# Mutations in a minibinder against pyridoxamine 5'-phosphate oxidase

The target is bacterial pyridoxamine 5'-phosphate oxidase.

Target sequence: MKTLVKTLTKSSVDKNPIKQFAKWYKEILQSGIKEPTAMTLATASKEGVPSVRTVLLKGYDENGFLFFTNYESRKGKELTENPVAELLFYWMDLQRQVRISGKVEKISKLESENYFKTRPLESKIGAWASKQSEVIPDREYLEKQFSEYEKKFKDNVPLPSNWGGFRLIPERFEFWQGRESRLHDRICYLKKNNVWEIVRLAP

Starting binder: MMTVDEFARRAAREFGLSPERERELAAFIRKYAAEFGLDPRAAGAQSEAAMRYLFKEGLVDDEDLYLEKMPRVFE

A model of the two together, with the target as the first chain:
Amino acid sequence: MKTLVKTLTKSSVDKNPIKQFAKWYKEILQSGIKEPTAMTLATASKEGVPSVRTVLLKGYDENGFLFFTNYESRKGKELTENPVAELLFYWMDLQRQVRISGKVEKISKLESENYFKTRPLESKIGAWASKQSEVIPDREYLEKQFSEYEKKFKDNVPLPSNWGGFRLIPERFEFWQGRESRLHDRICYLKKNNVWEIVRLAP
Amino acid sequence: MMTVDEFARRAAREFGLSPERERELAAFIRKYAAEFGLDPRAAGAQSEAAMRYLFKEGLVDDEDLYLEKMPRVFE
């Protein structure tokens, strides 16, 4: 009896790619992999100049992959001017990769405010104290800024103007399962007319 | 494979957590693992739960700092 290796086929995957992702994510969380939440975020300028960086998966649901950032960062500016992105999960201890691409939208100011309000008071004050990307003289300056914003806002801290959320709305998933002999399984979900079509790709 | 208490102790050292925060982290990891049917000693479960706790409580705001320090917990 040959070793049972999970085979990834069009018939074995969940028809809903979010549920298929959740299944693989649970398997990764139960493994010995040490950084399961780390993923590569690929963005590009309006001119098509790409950039990548590692970010953390902080949550996802049927509406997409939600993350919060400084809108004035490179990734924030690129997503604002060219609202497309791809996520890559690289789980090589399990010989797996997941690629997710789609359009990105800023969530509403109300949604950003609602999320921001759920954070502890000290974290909300800290977001204001570190909002300015300035060279500071020392830790005492940062503590003074924190105290001053704490006095200014008390317990009603507004959302900083350059902080908020993005939602990646998936249009394509690719699940990659490594196998011996280089005949890797590649199952792709493509969104067509609001329905997911499932195809197998050549290795 | 680390126990939850050992993981929390190492995380507290790396992230500068108080003893109270260390105990809260350990409790959060156990609750998270139970809620999602995970082994609380699995490295993936520990790091995922710790990430959620640290950012939720505002103990880390910088993803680059988190990515620098979290691997050291397992060293």
């Amino acid at each position: 009896m040959k070793t049972l290796v999970k085979t990834l086929t069009k018939s074995s995957v969940d028809k809903n790619p979010i549920k298929q992702f959740a299944k693989w994510y649970k398997e990764i969380l139960q493994s010995g992999i040490k950084e399961p939440t780390a993923m590569t975020l690929a963005t590009a300028s309006k001119e098509g100049v790409p950039s990548v960086r590692t970010v953390l998966l902080k949550g996802y649901d049927e509406n997409g992959f939600l993350f919060f950032t400084n809108y004035e960062s490179r990734k924030g500016k690129e997503l604002t001017e060219n609202p497309v992105a791809e996520l890559l999960f690289y789980w090589m201890d399990l010989q797996r990769q997941v690629r997710i691409s789609g359009k990105v939208e800023k969530i509403s100011k109300l949604e950003s405010e609602n999320y921001f309000k759920t954070r502890p008071l000290e974290s909300k004050i800290g977001a204001w104290a570190s909002k300015q990307s300035e060279v500071i003289p020392d830790r005492e300056y940062l503590e003074k800024q924190f105290s001053e914003y704490e006095k200014k806002f008390k317990d009603n801290v507004p959302l900083p103007s350059n902080w908020g959320g993005f939602r990646l709305i998936p249009e394509r998933f690719e699940f990659w399962q490594g196998r011996e002999s280089r005949l890797h399984d590649r199952i792709c979900y493509l969104k067509k007319n609001n329905v997911w079509e499932i195809v197998r790709l050549a290795p | 494979m680390m126990t939850v208490d050992e993981f929390a102790r190492r995380a507290a050292r790396e992230f500068g957590l108080s003893p109270e925060r260390e105990r809260e982290l350990a409790a959060f990891i156990r609750k998270y693992a139970a809620e999602f049917g995970l082994d609380p000693r699995a490295a993936g479960a520990q790091s995922e739960a710790a990430m959620r706790y640290l950012f939720k409580e505002g103990l880390v705001d910088d993803e680059d700092l988190y990515l620098e320090k979290m691997p050291r917990v397992f060293e």

Every structure and every outcome below is computed, by modelling the complexes and scoring their interfaces; nothing here was measured.

## Glycine 37 to aspartate, alanine 43 to proline, arginine 52 to glutamine

What do these three mutations do together, the first in the loop before the binder's third helix and the others in that helix? They are predicted to improve binding by a large margin, and all three join the baseline. Glycine 37 hardly meets the target, while aspartate forms a salt bridge with the target's Lys26, a natural pairing of opposite charges. Proline 43 still packs on the target's Gly32 but no longer on its Lys34. Glutamine 52 keeps arginine's hydrogen bond to the backbone of the target's Lys58. The round cannot say which mutation matters most.

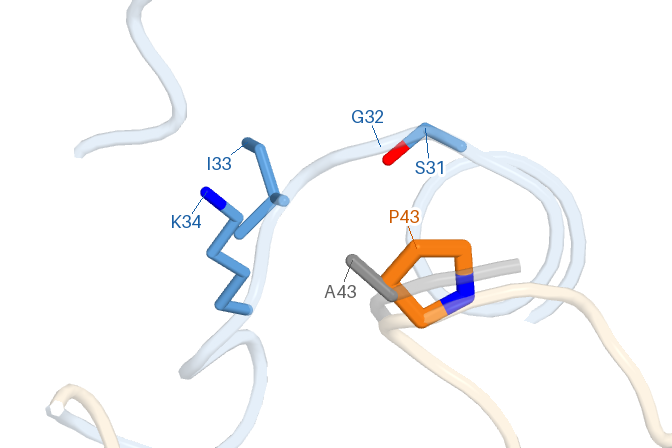
Alanine 43 to proline, with the old side chain gray, the new one orange, and the target's Ser31, Gly32, Ile33 and Lys34 blue. The close-ups each come from a single predicted structure, whose polar contacts are dashed; the text follows the consensus of the predictions, so the two can differ.

## Aspartate 37 to glutamate, glutamate 63 to phenylalanine, methionine 70 to arginine

Can the loop acid be lengthened while two residues of the fourth helix change as well? By the model, this version is far less likely to bind, and the baseline stays. In the baseline, glutamate 63 packs on the target's Val55 and Leu56, hydrogen-bonds to the backbone of Leu56 and forms a salt bridge with Lys58. The model finds no dependable placement for the new version, so its contacts are unknown. One likely factor is that phenylalanine has no charge to offer Lys58, but the three mutations are not separated.

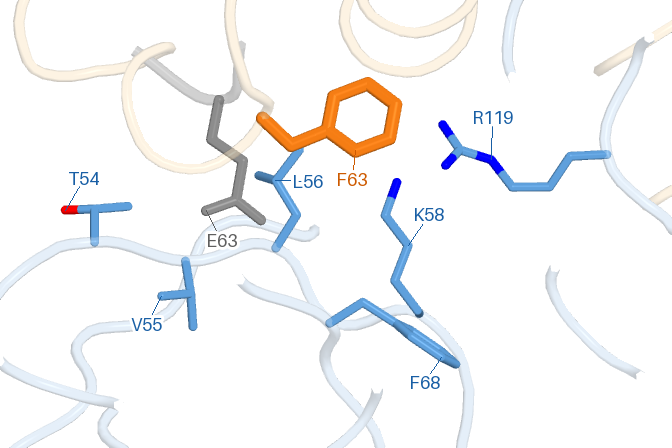
Glutamate 63 to phenylalanine, with the target's Thr54, Val55, Leu56, Lys58, Phe68 and Arg119.

## Glutamate 63 to proline

What if position 63 changes alone, to proline? Binding is predicted to be greatly impaired, so glutamate stays. Proline still packs on the target's Leu56, but the contact with Val55, the hydrogen bond to Leu56's backbone and the salt bridge with Lys58 all go. With nothing else mutated, the loss belongs to this substitution, at least in this baseline, and the missing charge probably contributes.

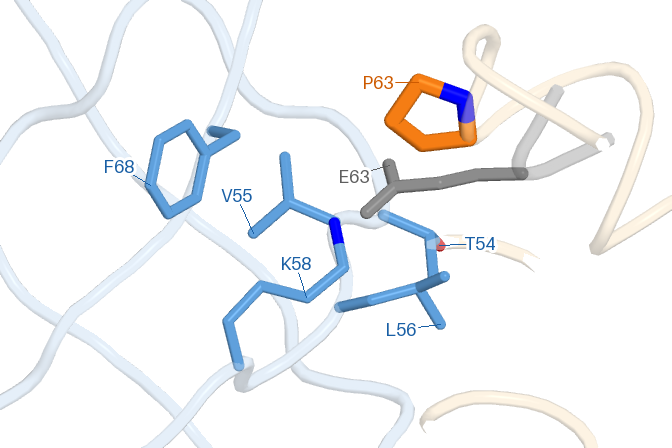
Glutamate 63 to proline, with the target's Thr54, Val55, Leu56, Lys58 and Phe68.

## Glutamate 48 to glutamine, proline 71 to aspartate, phenylalanine 74 to histidine

How does the baseline take one mutation in the third helix and two near the binder's end? It is predicted to bind less well, and none is kept. Glutamine 48 holds glutamate's hydrogen bond to the target's Tyr25 and still packs on Tyr25 and Leu29, adding Thr37. Histidine 74 stays packed on Lys34 and adds a backbone hydrogen bond to it. Proline 71, however, packs on the target's Glu35, and aspartate has no lasting contact there, perhaps because like charges repel. Aspartate 39 also loses its backbone hydrogen bond to the target's Gln30.

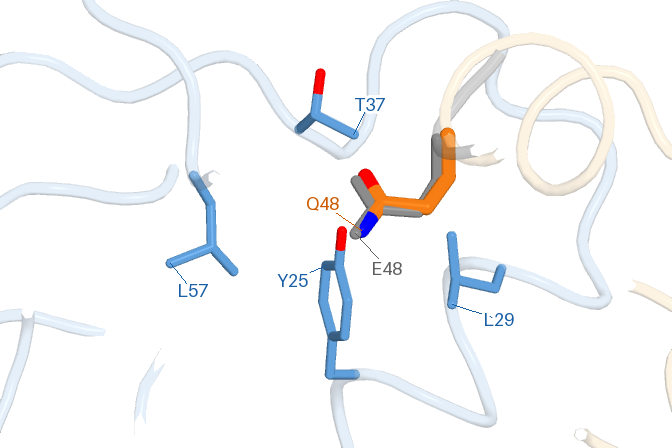
Glutamate 48 to glutamine, with the target's Tyr25, Leu29, Thr37 and Leu57.

## Serine 47 to asparagine, lysine 56 to arginine, glutamate 63 to glutamine

Do three conservative-looking swaps, two in the third helix and one in the fourth, leave binding intact? The model makes this version far less likely to bind, and the baseline is unchanged. There, serine 47 hydrogen-bonds to the backbone of the target's Lys34, lysine 56 makes only slight contact, and glutamate 63 pairs with Lys58. No reliable pose emerges for the trio. Glutamine is neutral and cannot replace that salt bridge, a plausible but unisolated cause.

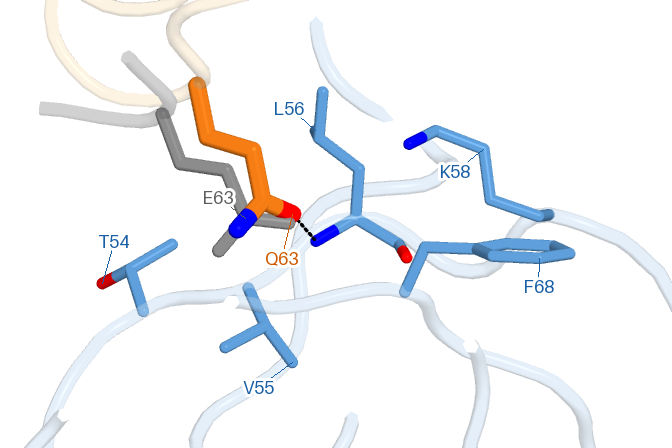
Glutamate 63 to glutamine, with the target's Thr54, Val55, Leu56, Lys58 and Phe68.

## Phenylalanine 55 to tryptophan

Is there room for a larger aromatic ring at position 55, in the third helix? Predicted binding is worse, so phenylalanine remains. Phenylalanine packs on the target's Leu56 and Lys58; tryptophan keeps Lys58, trades Leu56 for Tyr115 and hydrogen-bonds to Tyr115. Aspartate 61 gains a hydrogen bond to Ser123, but glutamine 52 loses the one to Lys58's backbone. The extra bulk may disturb its neighbors more than the new contacts repay.

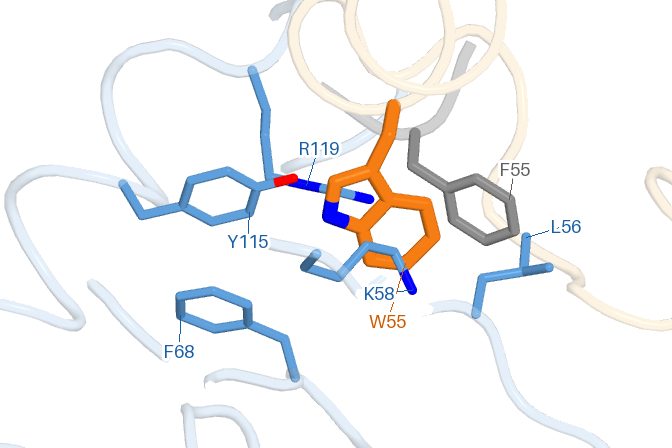
Phenylalanine 55 to tryptophan, with the target's Leu56, Lys58, Phe68, Tyr115 and Arg119.

## Methionine 51 to tyrosine, glutamate 63 to proline, phenylalanine 74 to tryptophan

What happens when proline 63 returns with two new aromatic residues, one in the third helix and one near the binder's end? This combination is predicted to improve binding greatly, and all three mutations enter the baseline. Tyrosine 51 packs on the same target residues as methionine: Thr37, Leu56 and Lys58. Tryptophan 74 still packs on Lys34 and adds a hydrogen bond to Glu35. Proline 63 again touches only Leu56. Since proline alone did badly, the gain probably depends on its partners, though the round does not separate them.

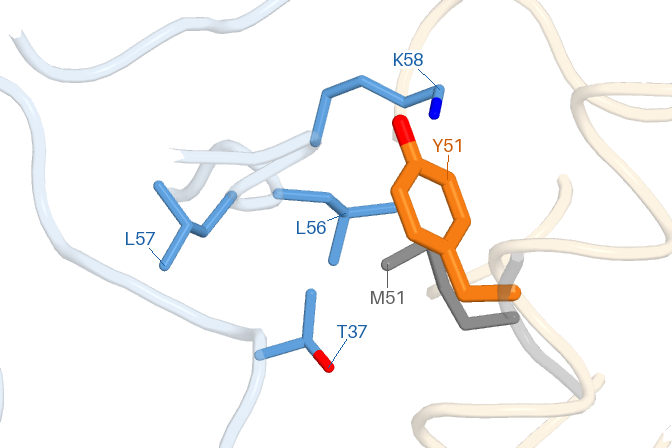
Methionine 51 to tyrosine, with the target's Thr37, Leu56, Leu57 and Lys58.

## Leucine 38 to alanine, alanine 45 to glutamate, phenylalanine 55 to tryptophan

Does tryptophan 55 fare differently in the new baseline, beside changes at 38 and 45? This version is predicted to bind far worse, and nothing is carried forward. Leucine 38 packs on the target's Lys26, Leu29 and Gln30, and alanine 45 shares a backbone-to-backbone hydrogen bond with Leu29. Phenylalanine 55 now packs on Lys58, Phe68, Tyr115 and Trp163. The model cannot settle the new version's pose. Alanine 38 offers less greasy surface than leucine, which may be part of the problem.

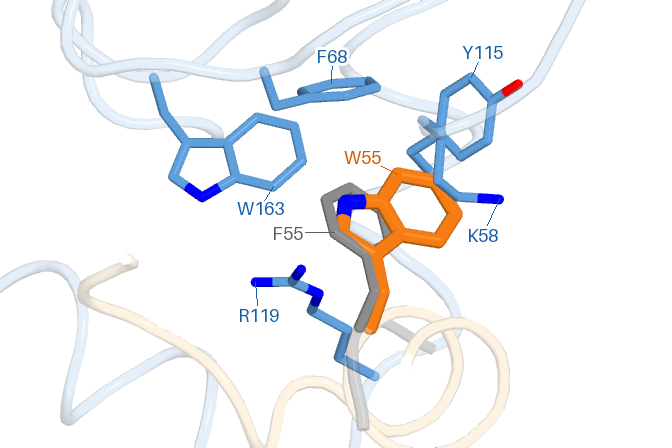
Phenylalanine 55 to tryptophan, laid onto the earlier design's pose, with the target's Lys58, Phe68, Tyr115, Arg119 and Trp163.

## Glutamate 57 to glutamine, tyrosine 66 to methionine, proline 71 to serine

Can the end of the third helix and two sites in the fourth change together? The model rates the result less likely to bind, and the baseline holds. Glutamate 57 packs on the target's Pro120 and makes a backbone hydrogen bond to Ser123; glutamine 57 only grazes Arg119 and Pro120. Tyrosine 66 loses its hydrogen bond to Glu35, which methionine's nonpolar side chain cannot make, though packing on Leu56 survives. Position 71 touches Glu35 only lightly either way. Elsewhere, tyrosine 51 turns from Lys58 toward Glu35.

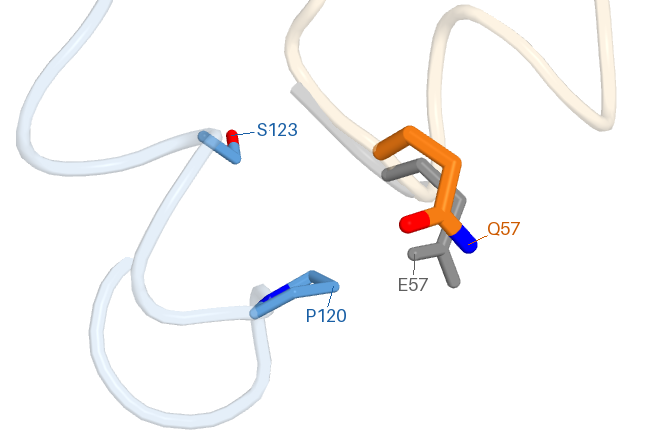
Glutamate 57 to glutamine, with the target's Pro120 and Ser123.

## Glycine 44 to glutamate, lysine 56 to tyrosine, proline 71 to arginine

What follows when larger side chains appear at all three of these positions? Predicted binding falls sharply, and the baseline stays put. Glycine 44 shares a backbone-to-backbone hydrogen bond with the target's Ile33, whereas lysine 56 and proline 71 make only light contact. The new pose is too uncertain to read. Adding glutamate's bulk where the two backbones meet is a likely source of trouble, but not a proven one.

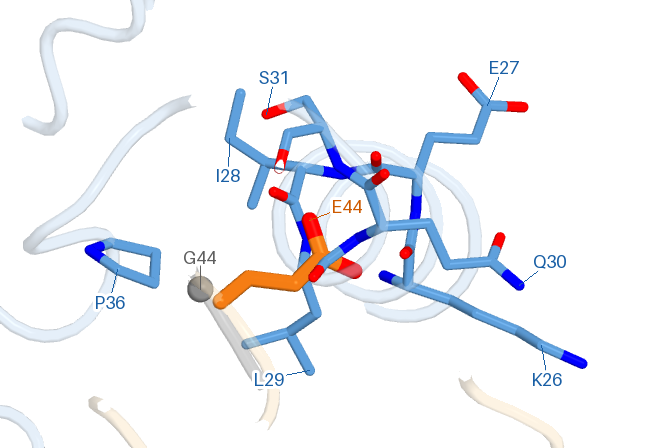
Glycine 44 to glutamate, laid onto the earlier design's pose, with the target's Lys26, Glu27, Ile28, Leu29, Gln30, Ser31 and Pro36.

## Tyrosine 51 to arginine, phenylalanine 55 to tyrosine, glycine 58 to proline

Will the third helix and the loop after it accept these three? The model predicts much poorer binding, and none is adopted. Tyrosine 51 packs on the target's Thr37, Leu56 and Lys58, phenylalanine 55 on a largely aromatic group, and glycine 58 makes slight contact with Arg119 and Ser123. No trustworthy pose shows what replaces them. Arginine 51 would bring positive charge near Lys58, a plausible handicap.

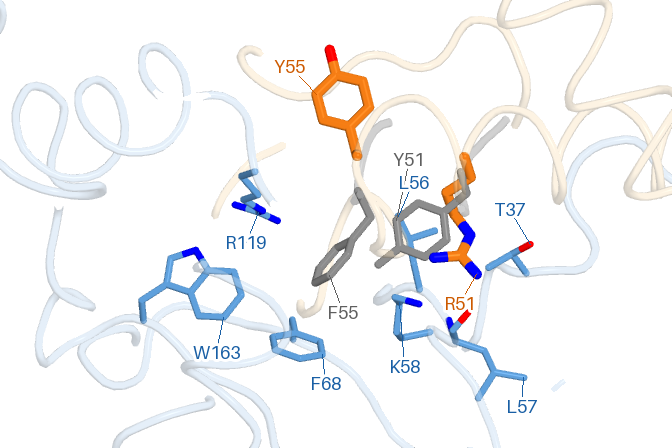
Phenylalanine 55 to tyrosine and tyrosine 51 to arginine, laid onto the earlier design's pose, with the target's Thr37, Leu56, Leu57, Lys58, Phe68, Arg119 and Trp163.

## Arginine 41 to threonine, glutamate 48 to phenylalanine, proline 63 to aspartate

Does an acid at 63 help now, alongside changes at 41 and 48? Binding is predicted to be impaired, so the baseline survives. Position 41 has no steady contact before or after. Aspartate 63 gains packing on the target's Val55 and a hydrogen bond to Leu56's backbone. Phenylalanine 48 packs on Tyr25, Leu29 and Thr37 but, being nonpolar, gives up glutamate's hydrogen bonds to Tyr25 and Thr37, which may outweigh the gains. Tyrosine 51 also stops packing on Thr37.

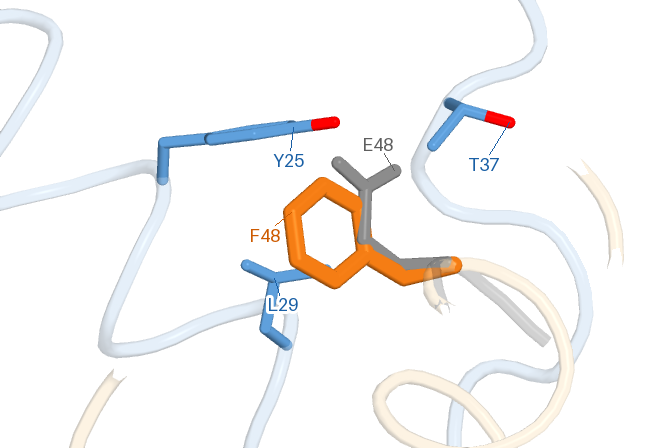
Glutamate 48 to phenylalanine, with the target's Tyr25, Leu29 and Thr37.

## Glutamine 52 to phenylalanine, phenylalanine 55 to tyrosine, tryptophan 74 to asparagine

What if the polar residue at 52 becomes aromatic while two aromatic sites become more polar? This version is far less likely to bind, by the model, and the baseline is kept. Glutamine 52 hydrogen-bonds to the target's Lys58, including its backbone, and tryptophan 74 packs on Lys34 and hydrogen-bonds to Glu35. The replacements have no dependable pose. Phenylalanine 52 cannot supply glutamine's side-chain hydrogen bonds, one probable cost among three.

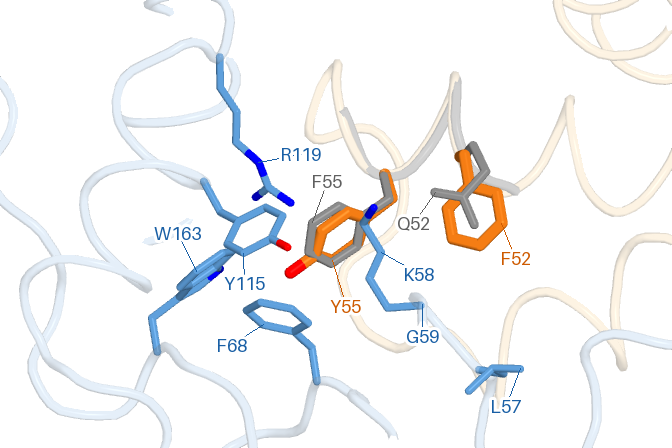
Phenylalanine 55 to tyrosine and glutamine 52 to phenylalanine, laid onto the earlier design's pose, with the target's Leu57, Lys58, Gly59, Phe68, Tyr115, Arg119 and Trp163.

## Glutamate 48 to aspartate

Does a shorter acid serve as well at position 48? Predicted binding is about the same, and glutamate stays in the baseline. Aspartate keeps packing on the target's Leu29 and the hydrogen bond to Thr37, but loses both contacts with Tyr25. Keeping the negative charge may be why so little changes.

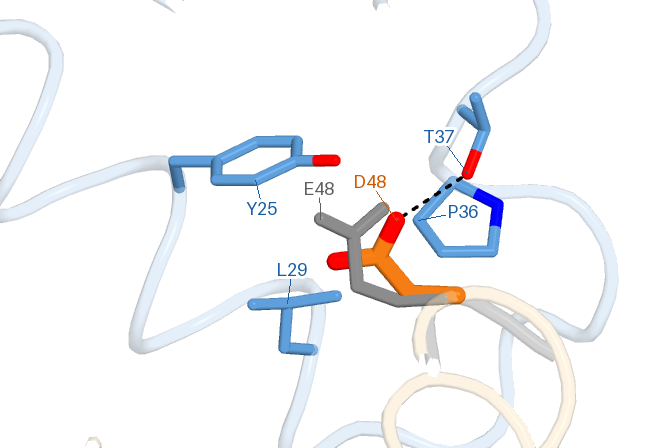
Glutamate 48 to aspartate, with the target's Tyr25, Leu29, Pro36 and Thr37.

## Proline 71 to serine

What does serine 71 do by itself? It is predicted to improve binding, and it joins the baseline. Proline's light touch on the target's Glu35 disappears, while nearby leucine 67 now packs on Glu35 and Ala38. Glutamate 48 loses its hydrogen bond to Thr37, and aspartate 61 its packing on Trp163. These mixed contacts do not clearly explain the gain. They do suggest that serine was not to blame when it appeared beside glutamine 57 and methionine 66.

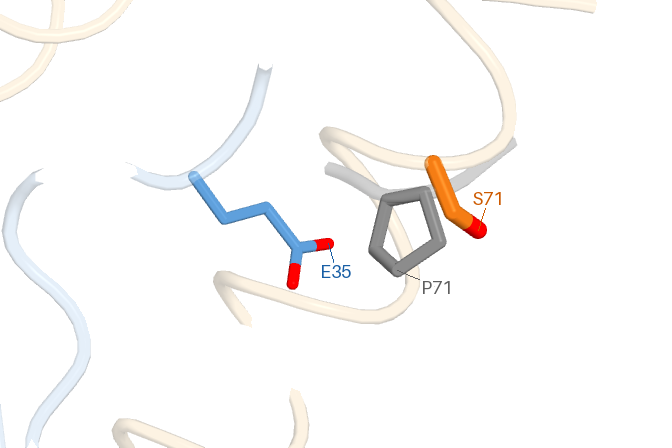
Proline 71 to serine, with the target's Glu35.

## Phenylalanine 55 to leucine, glutamate 57 to proline, aspartate 64 to glutamate

Can a non-aromatic residue fill position 55 while 57 and 64 also change? Binding is predicted to be much worse, and the baseline is retained. The whole pose shifts. Leucine 55 packs only on the target's Arg119, losing Lys58, Phe68, Tyr115 and Trp163, and proline 57 moves from Pro120 and Ser123 to Ala127. Glutamate 64, like aspartate, scarcely meets Thr54. Leucine's lack of an aromatic ring may weaken its hold on Phe68, Tyr115 and Trp163.

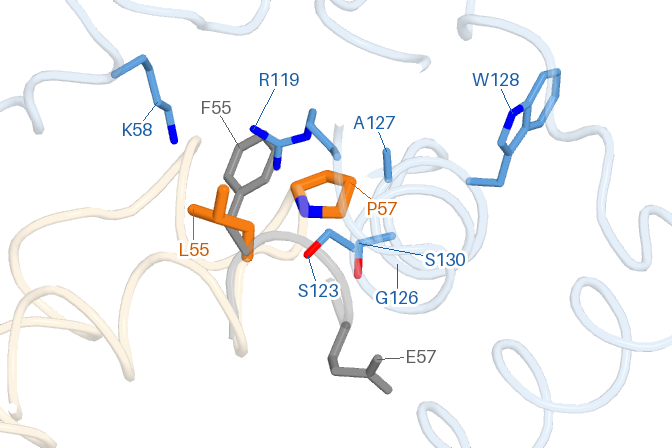
Phenylalanine 55 to leucine and glutamate 57 to proline, with the old binder laid onto the new pose and the target's Lys58, Arg119, Ser123, Gly126, Ala127, Trp128 and Ser130.

## The best design

Which version leads overall? It is the baseline that includes serine 71, predicted to bind far better than the start. It carries aspartate 37, proline 43, tyrosine 51, glutamine 52, proline 63, serine 71 and tryptophan 74.

Best design: MMTVDEFARRAAREFGLSPERERELAAFIRKYAAEFDLDPRAPGAQSEAAYQYLFKEGLVDDPDLYLEKMSRVWE

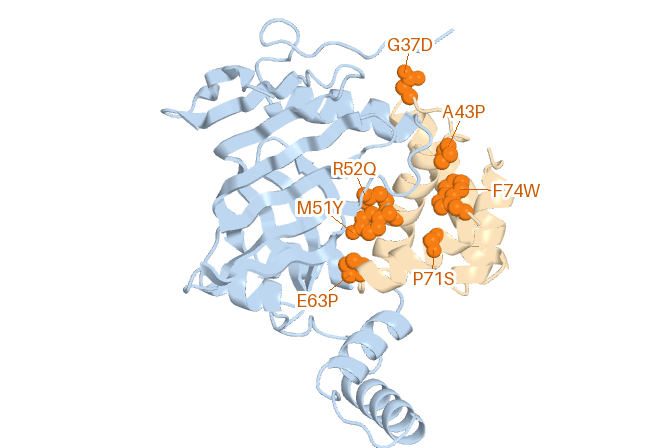
The whole complex, with the target pale blue, the binder pale orange, and side chains that differ from the start shown as orange spheres.

## What this target wants from a binder

Which positions carry the interface? The predictions favor phenylalanine at 55, set among the target's Lys58, Phe68, Tyr115 and Trp163. Tryptophan alone did worse there, and tryptophan, tyrosine and leucine all appeared in combinations that fell far behind. Around it, tyrosine 51 packs on Thr37, Leu56 and Lys58, and glutamine 52 hydrogen-bonds to Lys58.

Where does charge help? Aspartate 37 faces Lys26, and aspartate 61 faces Arg119. An acid suits position 48, where glutamate and aspartate are nearly equal. Position 63 depends on its surroundings: glutamate beats proline in the earlier baseline, yet proline belongs to the best design.

What should be avoided? The predictions advise against bulk at glycine 44, which meets Ile33 backbone to backbone, and against shrinking leucine 38, which packs on Lys26, Leu29 and Gln30. They also disfavor a charged residue at 71, where serine does better than proline. The warnings about 44, 38 and charge at 71 rest on grouped mutations, so they are leads rather than rules.